# A minibinder against cofilin-1-like isoform X1

The target is cofilin-1-like isoform X1, from Tetrapoda.

Target sequence: MASGVVVSDGVIKMFNDMKVPKSSTPEEVKKRKKAVLFCLSEDKKDIILEEGKEILVGDVGRTVDDLYATFVKMLPDKDCRYALYDAIYETKESKKEDLVFIFWAPESALLKSKMIYARSKDAIKKKRTWIMHEF

Starting binder: QSYRALLRFARRLLLAVIRRMLRELGGGEEEEEEEEEELLERAERHFKPPPRDEDEEGIIVIEVQPLRPPFVKVRVEAEPLSQ

Predicted complex (target, then binder):
Amino acid sequence: MASGVVVSDGVIKMFNDMKVPKSSTPEEVKKRKKAVLFCLSEDKKDIILEEGKEILVGDVGRTVDDLYATFVKMLPDKDCRYALYDAIYETKESKKEDLVFIFWAPESALLKSKMIYARSKDAIKKKRTWIMHEF
Amino acid sequence: QSYRALLRFARRLLLAVIRRMLRELGGGEEEEEEEEEELLERAERHFKPPPRDEDEEGIIVIEVQPLRPPFVKVRVEAEPLSQ
């Protein structure tokens, strides 16, 4: 169901780049996003990438000692956010990498903000599905 | 198997959220560790993701709702590519 919120081209590109990374040199791998935040625009009509709110793969273990703490520090106390997080974890037989979509929705956020973010969540998921089919 | 790894990831994320909440309350380090253990037990009770087939491609959705400190609600969903 469309809520009238438009997912920006920048978010769509980021989603695709993180989900299916293109072939890359070691230097390009270090510049891949480990985590990014995105939010509603000020006028609440678009979903956009939040400037300065990212963690790069190359920074993990170098300038970022505690990845989870660093990620959580980027999240606001009284507002909602979306995030994409490239999770790498081990199974019994191999490492598994999943792109995780995180919806951050503190109870203390304004009710209107929580409602808009909750409704817009489905639009983001649907845009991802549409893009997967174009591959 | 892969859902256990996903639960471990979600637990680590939840722990980081809880640590931030406790730090903002100004508790001592020893008090924070005791509260973290209790909160981790609560978090494990709330994490019930569906099983995922290794061949199935989709996106994992985690909803995090901090409540009154130190409480936080987390839901984990697996969203398949098709109905």

All structures and outcomes here come from computational prediction, and none from an assay.

## The paired strand

The first variant, V61I in the binder's strand 1, is predicted to bind more tightly than the starting design. Valine rests against target F101; isoleucine keeps that contact and also reaches target K125. Its extra carbon probably adds nonpolar surface while preserving the branched shape that suits a strand. V61I becomes the template, the best design so far, which changes only where stated.

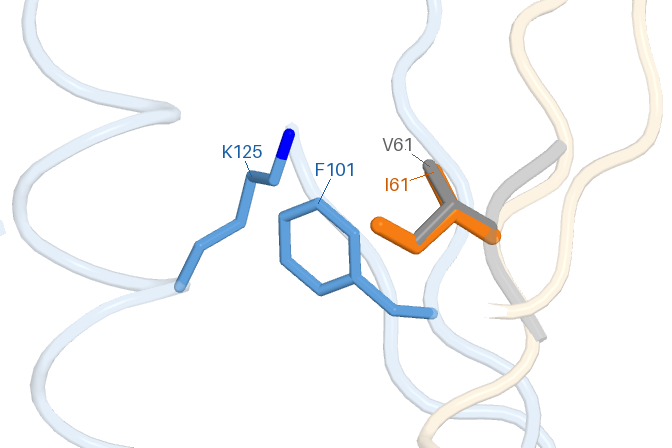
V61I with target F101 and K125; close-ups show the old side chain in gray, the new one in orange and target residues in blue. Each close-up shows one of several predicted models, with close polar atoms joined by dashes; the discussion ignores those that don't recur across predictions.

With Q1T + I62E, predicted affinity is far lower, and the binder cannot be placed reliably. Binder Q1 has no lasting contact in the template. Binder I62, however, lies against target V100 and forms backbone hydrogen bonds with target F101 and F103. A charge in this nonpolar seam is the likelier culprit, although the mutations are not separated.

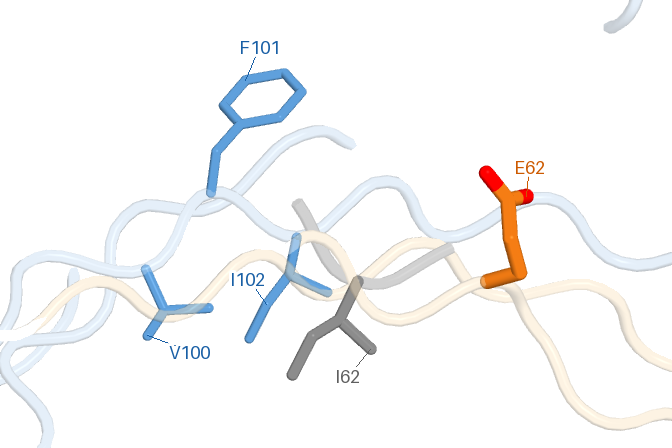
I62E with target V100, F101 and I102, the variant laid onto the template's pose.

## Helix 1 and the neighboring strand

L6M + F9I + I59D is predicted to weaken binding. In helix 1, methionine keeps L6's contact with target Y89. Binder F9 spans target Y68, Y85, A87, Y89 and V100, whereas isoleucine reaches only Y68. In strand 1, D59 gives up target F15 and F101 for salt bridges with target K19 and R128 and contact with M132. The new charge pairs apparently cannot repay the lost nonpolar packing.

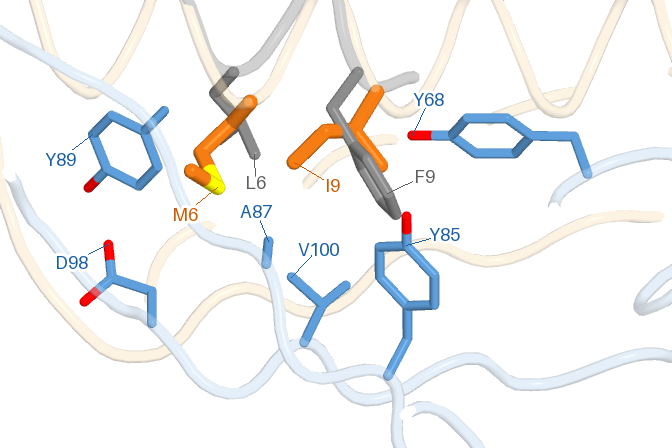
F9I and L6M with target Y68, Y85, A87, Y89, D98 and V100.

E24N leaves predicted affinity essentially unchanged and is not kept. The helix 1 glutamate sits near a like charge, target D77, which the neutral asparagine only grazes. Removing this potential repulsion brings no evident benefit by itself.

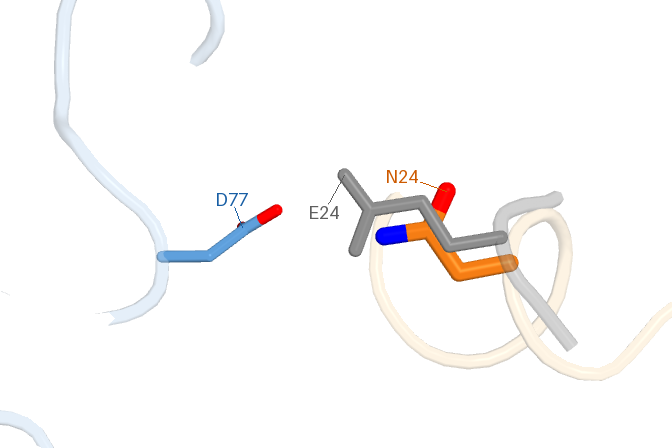
E24N with target D77.

R20V + E63K is predicted to weaken binding greatly, and no trustworthy pose emerges. Binder R20, in helix 1, hydrogen-bonds to the backbone of target V72 and L75, leans on V72 and W104, and forms a salt bridge with D77. Valine can supply none of the polar interactions. In strand 1, E63 pairs with target K121, so lysine would replace attraction with repulsion. Either change could account for the result.

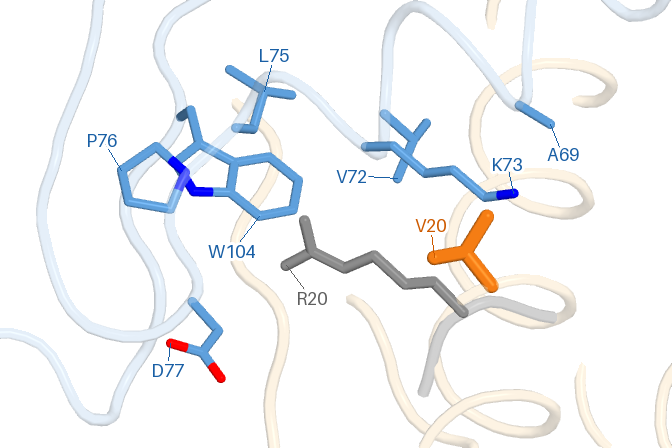
R20V with target A69, V72, K73, L75, P76, D77 and W104.

Predicted affinity is also far lower for E63W + R68M + L81M, whose placement is uncertain. Binder R68 only brushes target E107, and the loop residue L81 has no persistent partner. Suspicion therefore falls on binder position 63, where glutamate lies against target F103 and K121. Tryptophan adds bulk there and cannot preserve the salt bridge.

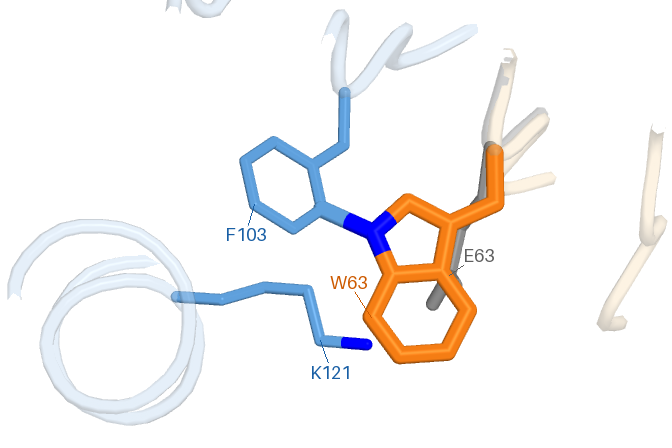
E63W with target F103 and K121.

The variant F9L + R20H + I61T is predicted to bind much more weakly. Binder L9 retains only target Y68 and A87 from the phenylalanine's patch. Binder H20 touches target V72 and K73 but loses the arginine's hydrogen bonds, salt bridge and W104 contact. T61 still meets target F101 and K125, though with a more polar side chain. Both helix anchors are diminished at once, which may explain the size of the drop.

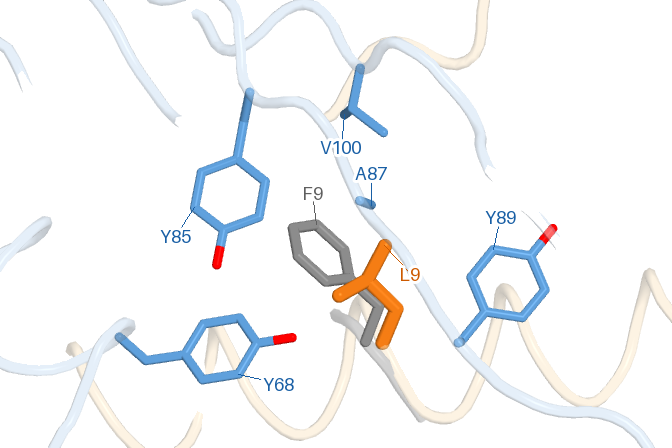
F9L with target Y68, Y85, A87, Y89 and V100.

A16R lowers predicted affinity. The helix 1 alanine fits against target Y68 and V72. Arginine keeps both, adds target A69 and forms a salt bridge with target D66, so the contacts alone do not explain the loss. A long, charged side chain may simply be costly where two helices approach closely.

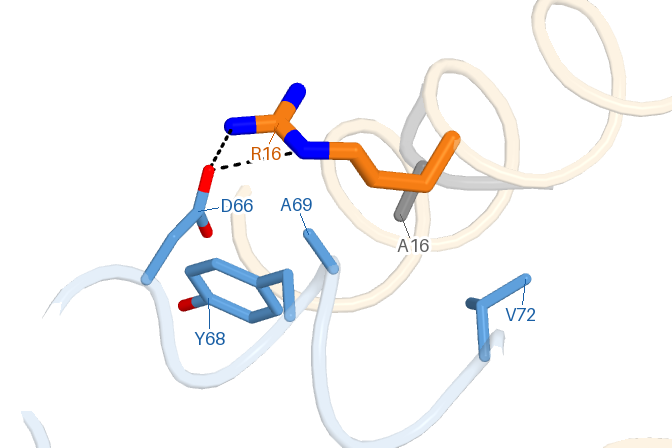
A16R with target D66, Y68, A69 and V72.

## The rim and the ends of the interface

For R8S + E77D + Q83N, predicted binding is about the same, and the template stays. Binder R8, in helix 1, gives up a hydrogen bond to the backbone of target E90. Binder E77 in strand 2 and the terminal Q83 lose faint contacts with target K121 and R128, respectively. None of the shorter replacements finds a steady partner, suggesting that these peripheral interactions contribute little.

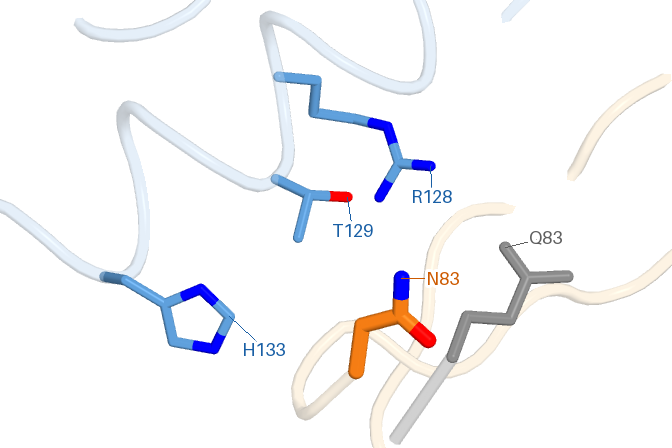
Q83N with target R128, T129 and H133.

P66S + E77S is predicted to weaken binding sharply. Binder P66, late in strand 1, nestles against target W104 and P106 and shares a backbone hydrogen bond with E107. Serine keeps only a glancing contact with E107, while binder S77 has no regular partner. The binder shifts, and its residues 59 to 61 lose contacts with target F15, D98 and K125. Proline's ring may help hold the whole strand in place.

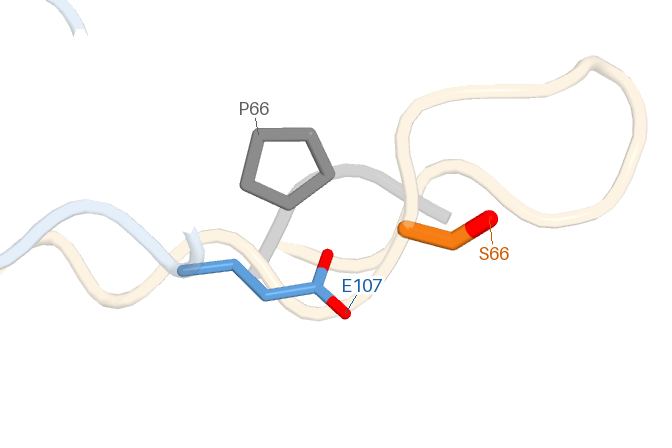
P66S with target E107, the old binder laid onto the new pose.

I62L + P66Y gives far lower predicted affinity, with no dependable pose. Leucine remains nonpolar but branches differently from isoleucine, which could disturb the fit against target V100. Tyrosine would put a large ring where the compact proline meets target W104 and P106. Their separate effects are unknown.

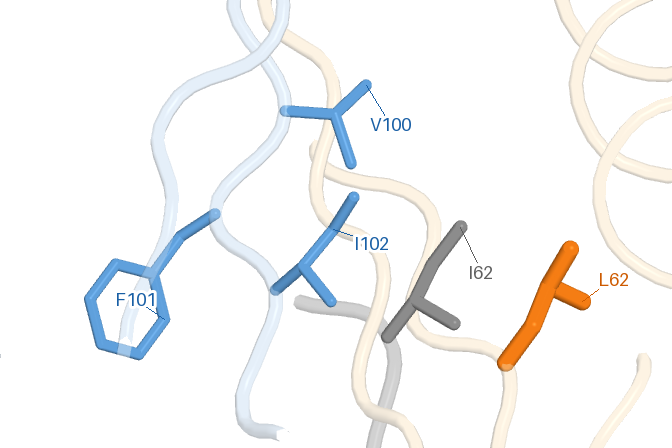
I62L with target V100, F101 and I102, the variant laid onto the template's pose.

The combination A5M + P66V + R68L is predicted to bind more weakly. Binder M5, in helix 1, keeps target Y89 and adds T91. V66 preserves the contacts with target W104 and P106, but its backbone hydrogen bond moves from E107 to A105. Binder L68 now lies against target E107, displacing L67 as its partner. Valine seems to mimic proline's nonpolar surface without reproducing its backbone geometry, though the other mutations may contribute.

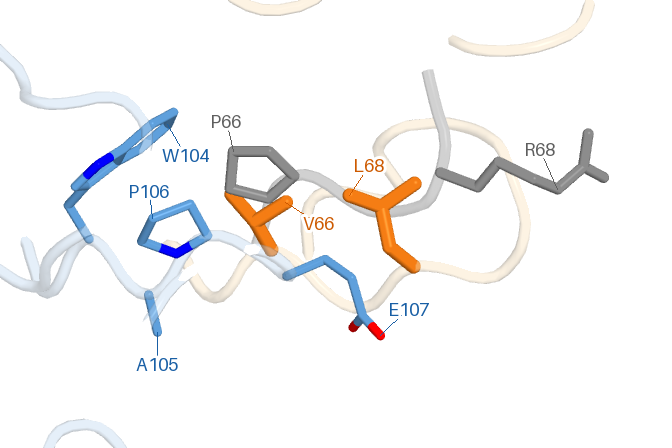
P66V and R68L with target W104, A105, P106 and E107.

With A5V + F9Y + E77D, predicted affinity is much lower. The pose shifts, and none of the new residues holds a steady contact: binder position 5 leaves target Y89, and position 9 leaves its entire patch. E77D appeared earlier in a neutral variant, which points toward the helix mutations. Tyrosine's hydroxyl may not fit the phenylalanine site, or valine may crowd target Y89.

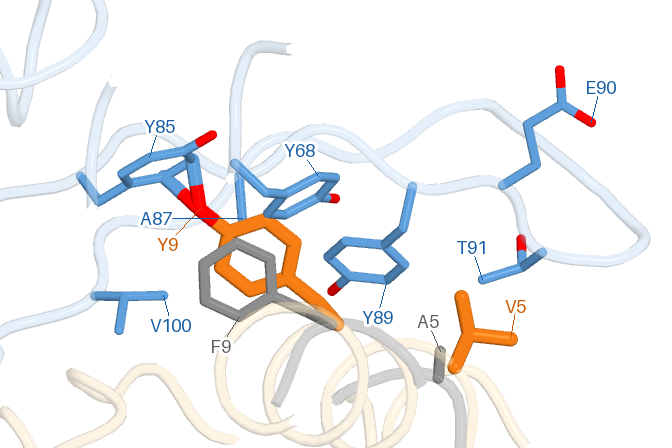
F9Y and A5V with target Y68, Y85, A87, Y89, E90, T91 and V100.

## The charged edges and the core

E24R + E79L is predicted to strengthen binding. Binder R24 turns the like-charge encounter with target D77 into a salt bridge. In strand 2, L79 gives up the glutamate's salt bridge with target K125 but still lies against that lysine, and binder P80 gains a backbone hydrogen bond to target R128. Since E24N was neutral, any benefit at position 24 probably comes from attraction, although L79 may share the credit. Both mutations join the template.

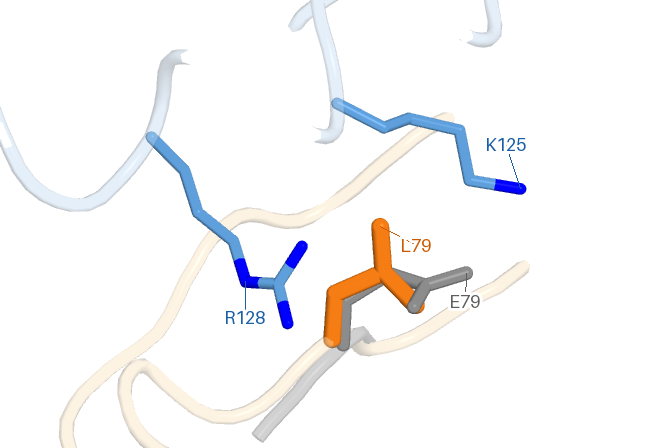
E79L with target K125 and R128.

Predicted affinity falls with I60P. Like isoleucine, this strand 1 proline touches target V100 and keeps a backbone hydrogen bond with target F101, so the contacts offer no clear explanation. Proline lacks an amide hydrogen and restricts the backbone, which may strain the paired strand.

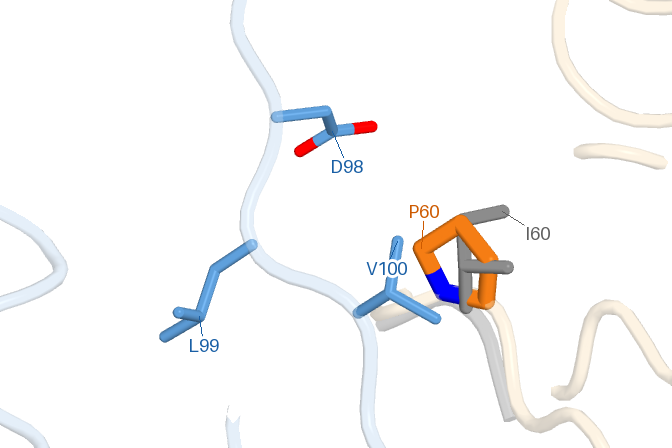
I60P with target D98, L99 and V100.

A5T + R19Y + E63Y is predicted to bind far more weakly. In helix 1, T5 still touches target Y89, and position 19 stays out of contact. Binder Y63 lies against target F103 and A105 but loses the K121 salt bridge. Meanwhile binder F9 loses target Y89, and I60 loses V100. Every replacement of E63 accompanies a large predicted loss, suggesting that its charge matters, though none is tested alone.

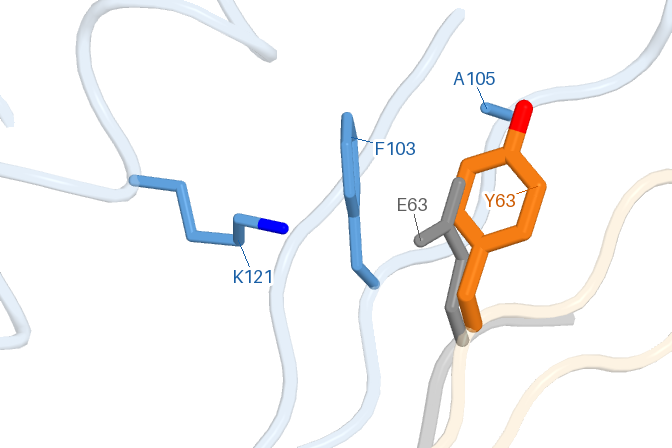
E63Y with target F103, A105 and K121.

For A10I + E32I + R68E, predicted affinity is higher. Binder positions 10 and 32, in helices 1 and 2, have no lasting target contact before or after. E68, like the arginine, only skims target E107, and binder S2 loses its contact with target K96. These contacts do not account for the gain; the isoleucines might stabilize the binder's own fold. All three mutations enter the template.

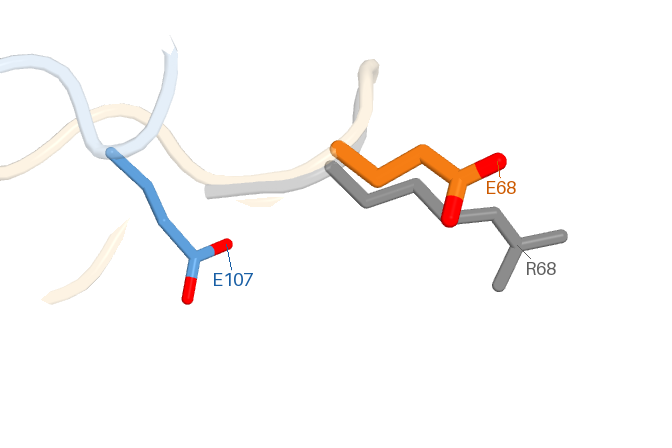
R68E with target E107.

S2E + F9L is predicted to weaken binding. Binder S2, early in helix 1, has only a faint contact with target K96, and glutamate forms no salt bridge in its place. Binder L9 reaches only target Y85. As in the earlier aliphatic replacements, the smaller side chain covers less of the patch, the likely source of the loss.

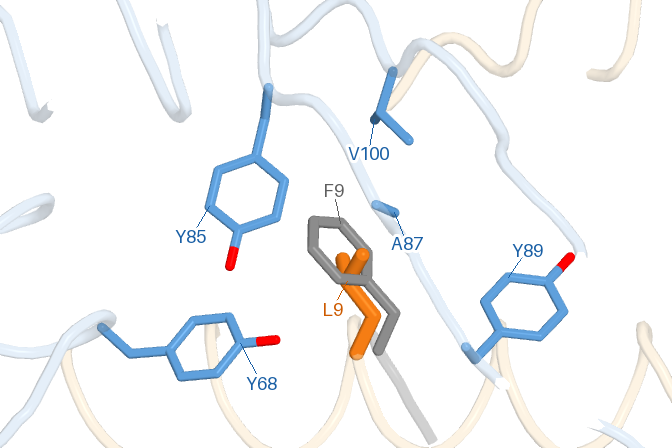
F9L with target Y68, Y85, A87, Y89 and V100.

## What the target wants from a binder

The best design carries A10I + E24R + E32I + V61I + R68E + E79L. It is predicted to bind far more tightly than the starting design, with a confidently modelled interface.

Final binder: QSYRALLRFIRRLLLAVIRRMLRRLGGGEEEIEEEEEELLERAERHFKPPPRDEDEEGIIIIEVQPLEPPFVKVRVEALPLSQ

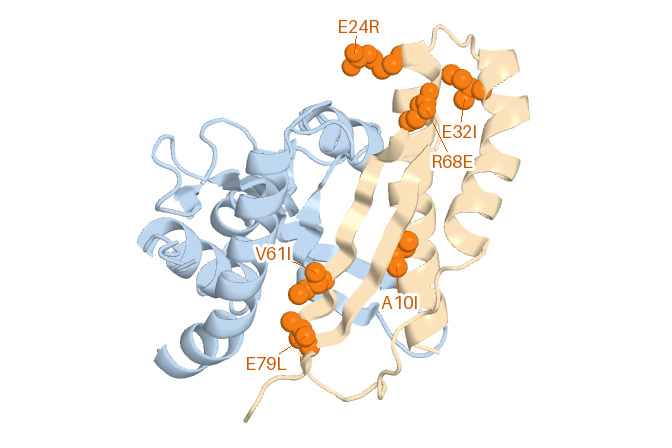
The final complex, with the target in pale blue, the binder in pale orange and side chains that differ from the start as orange spheres.

The predictions favor a strand paired with the target's backbone from F101 to E107. Along it, they favor isoleucine at binder positions 59 to 62, facing target F15, V100, F101 and K125, then glutamate at 63 opposite target K121, and proline at 66 against target W104 and P106.

On helix 1, they favor phenylalanine at position 9 to span the patch around target Y68 and Y85, with small alanines at 5 and 16. Binder L13 and V17 continue this nonpolar face against target F71, V72 and W104. Arginines at 20 and 24 complement target D77, and on strand 2, leucine at 79 suits the hydrocarbon stems of target K125 and R128.

The predictions discourage charges in the nonpolar part of the strand, proline at 60, arginine at 16, and replacing F9, R20, E63 or P66. Most of these preferences are inferred from combined mutations, with only V61I, A16R, I60P and E24N tested singly. Additional contacts or salt bridges do not by themselves raise predicted affinity, so the safer course is to preserve the core fit and refine around it.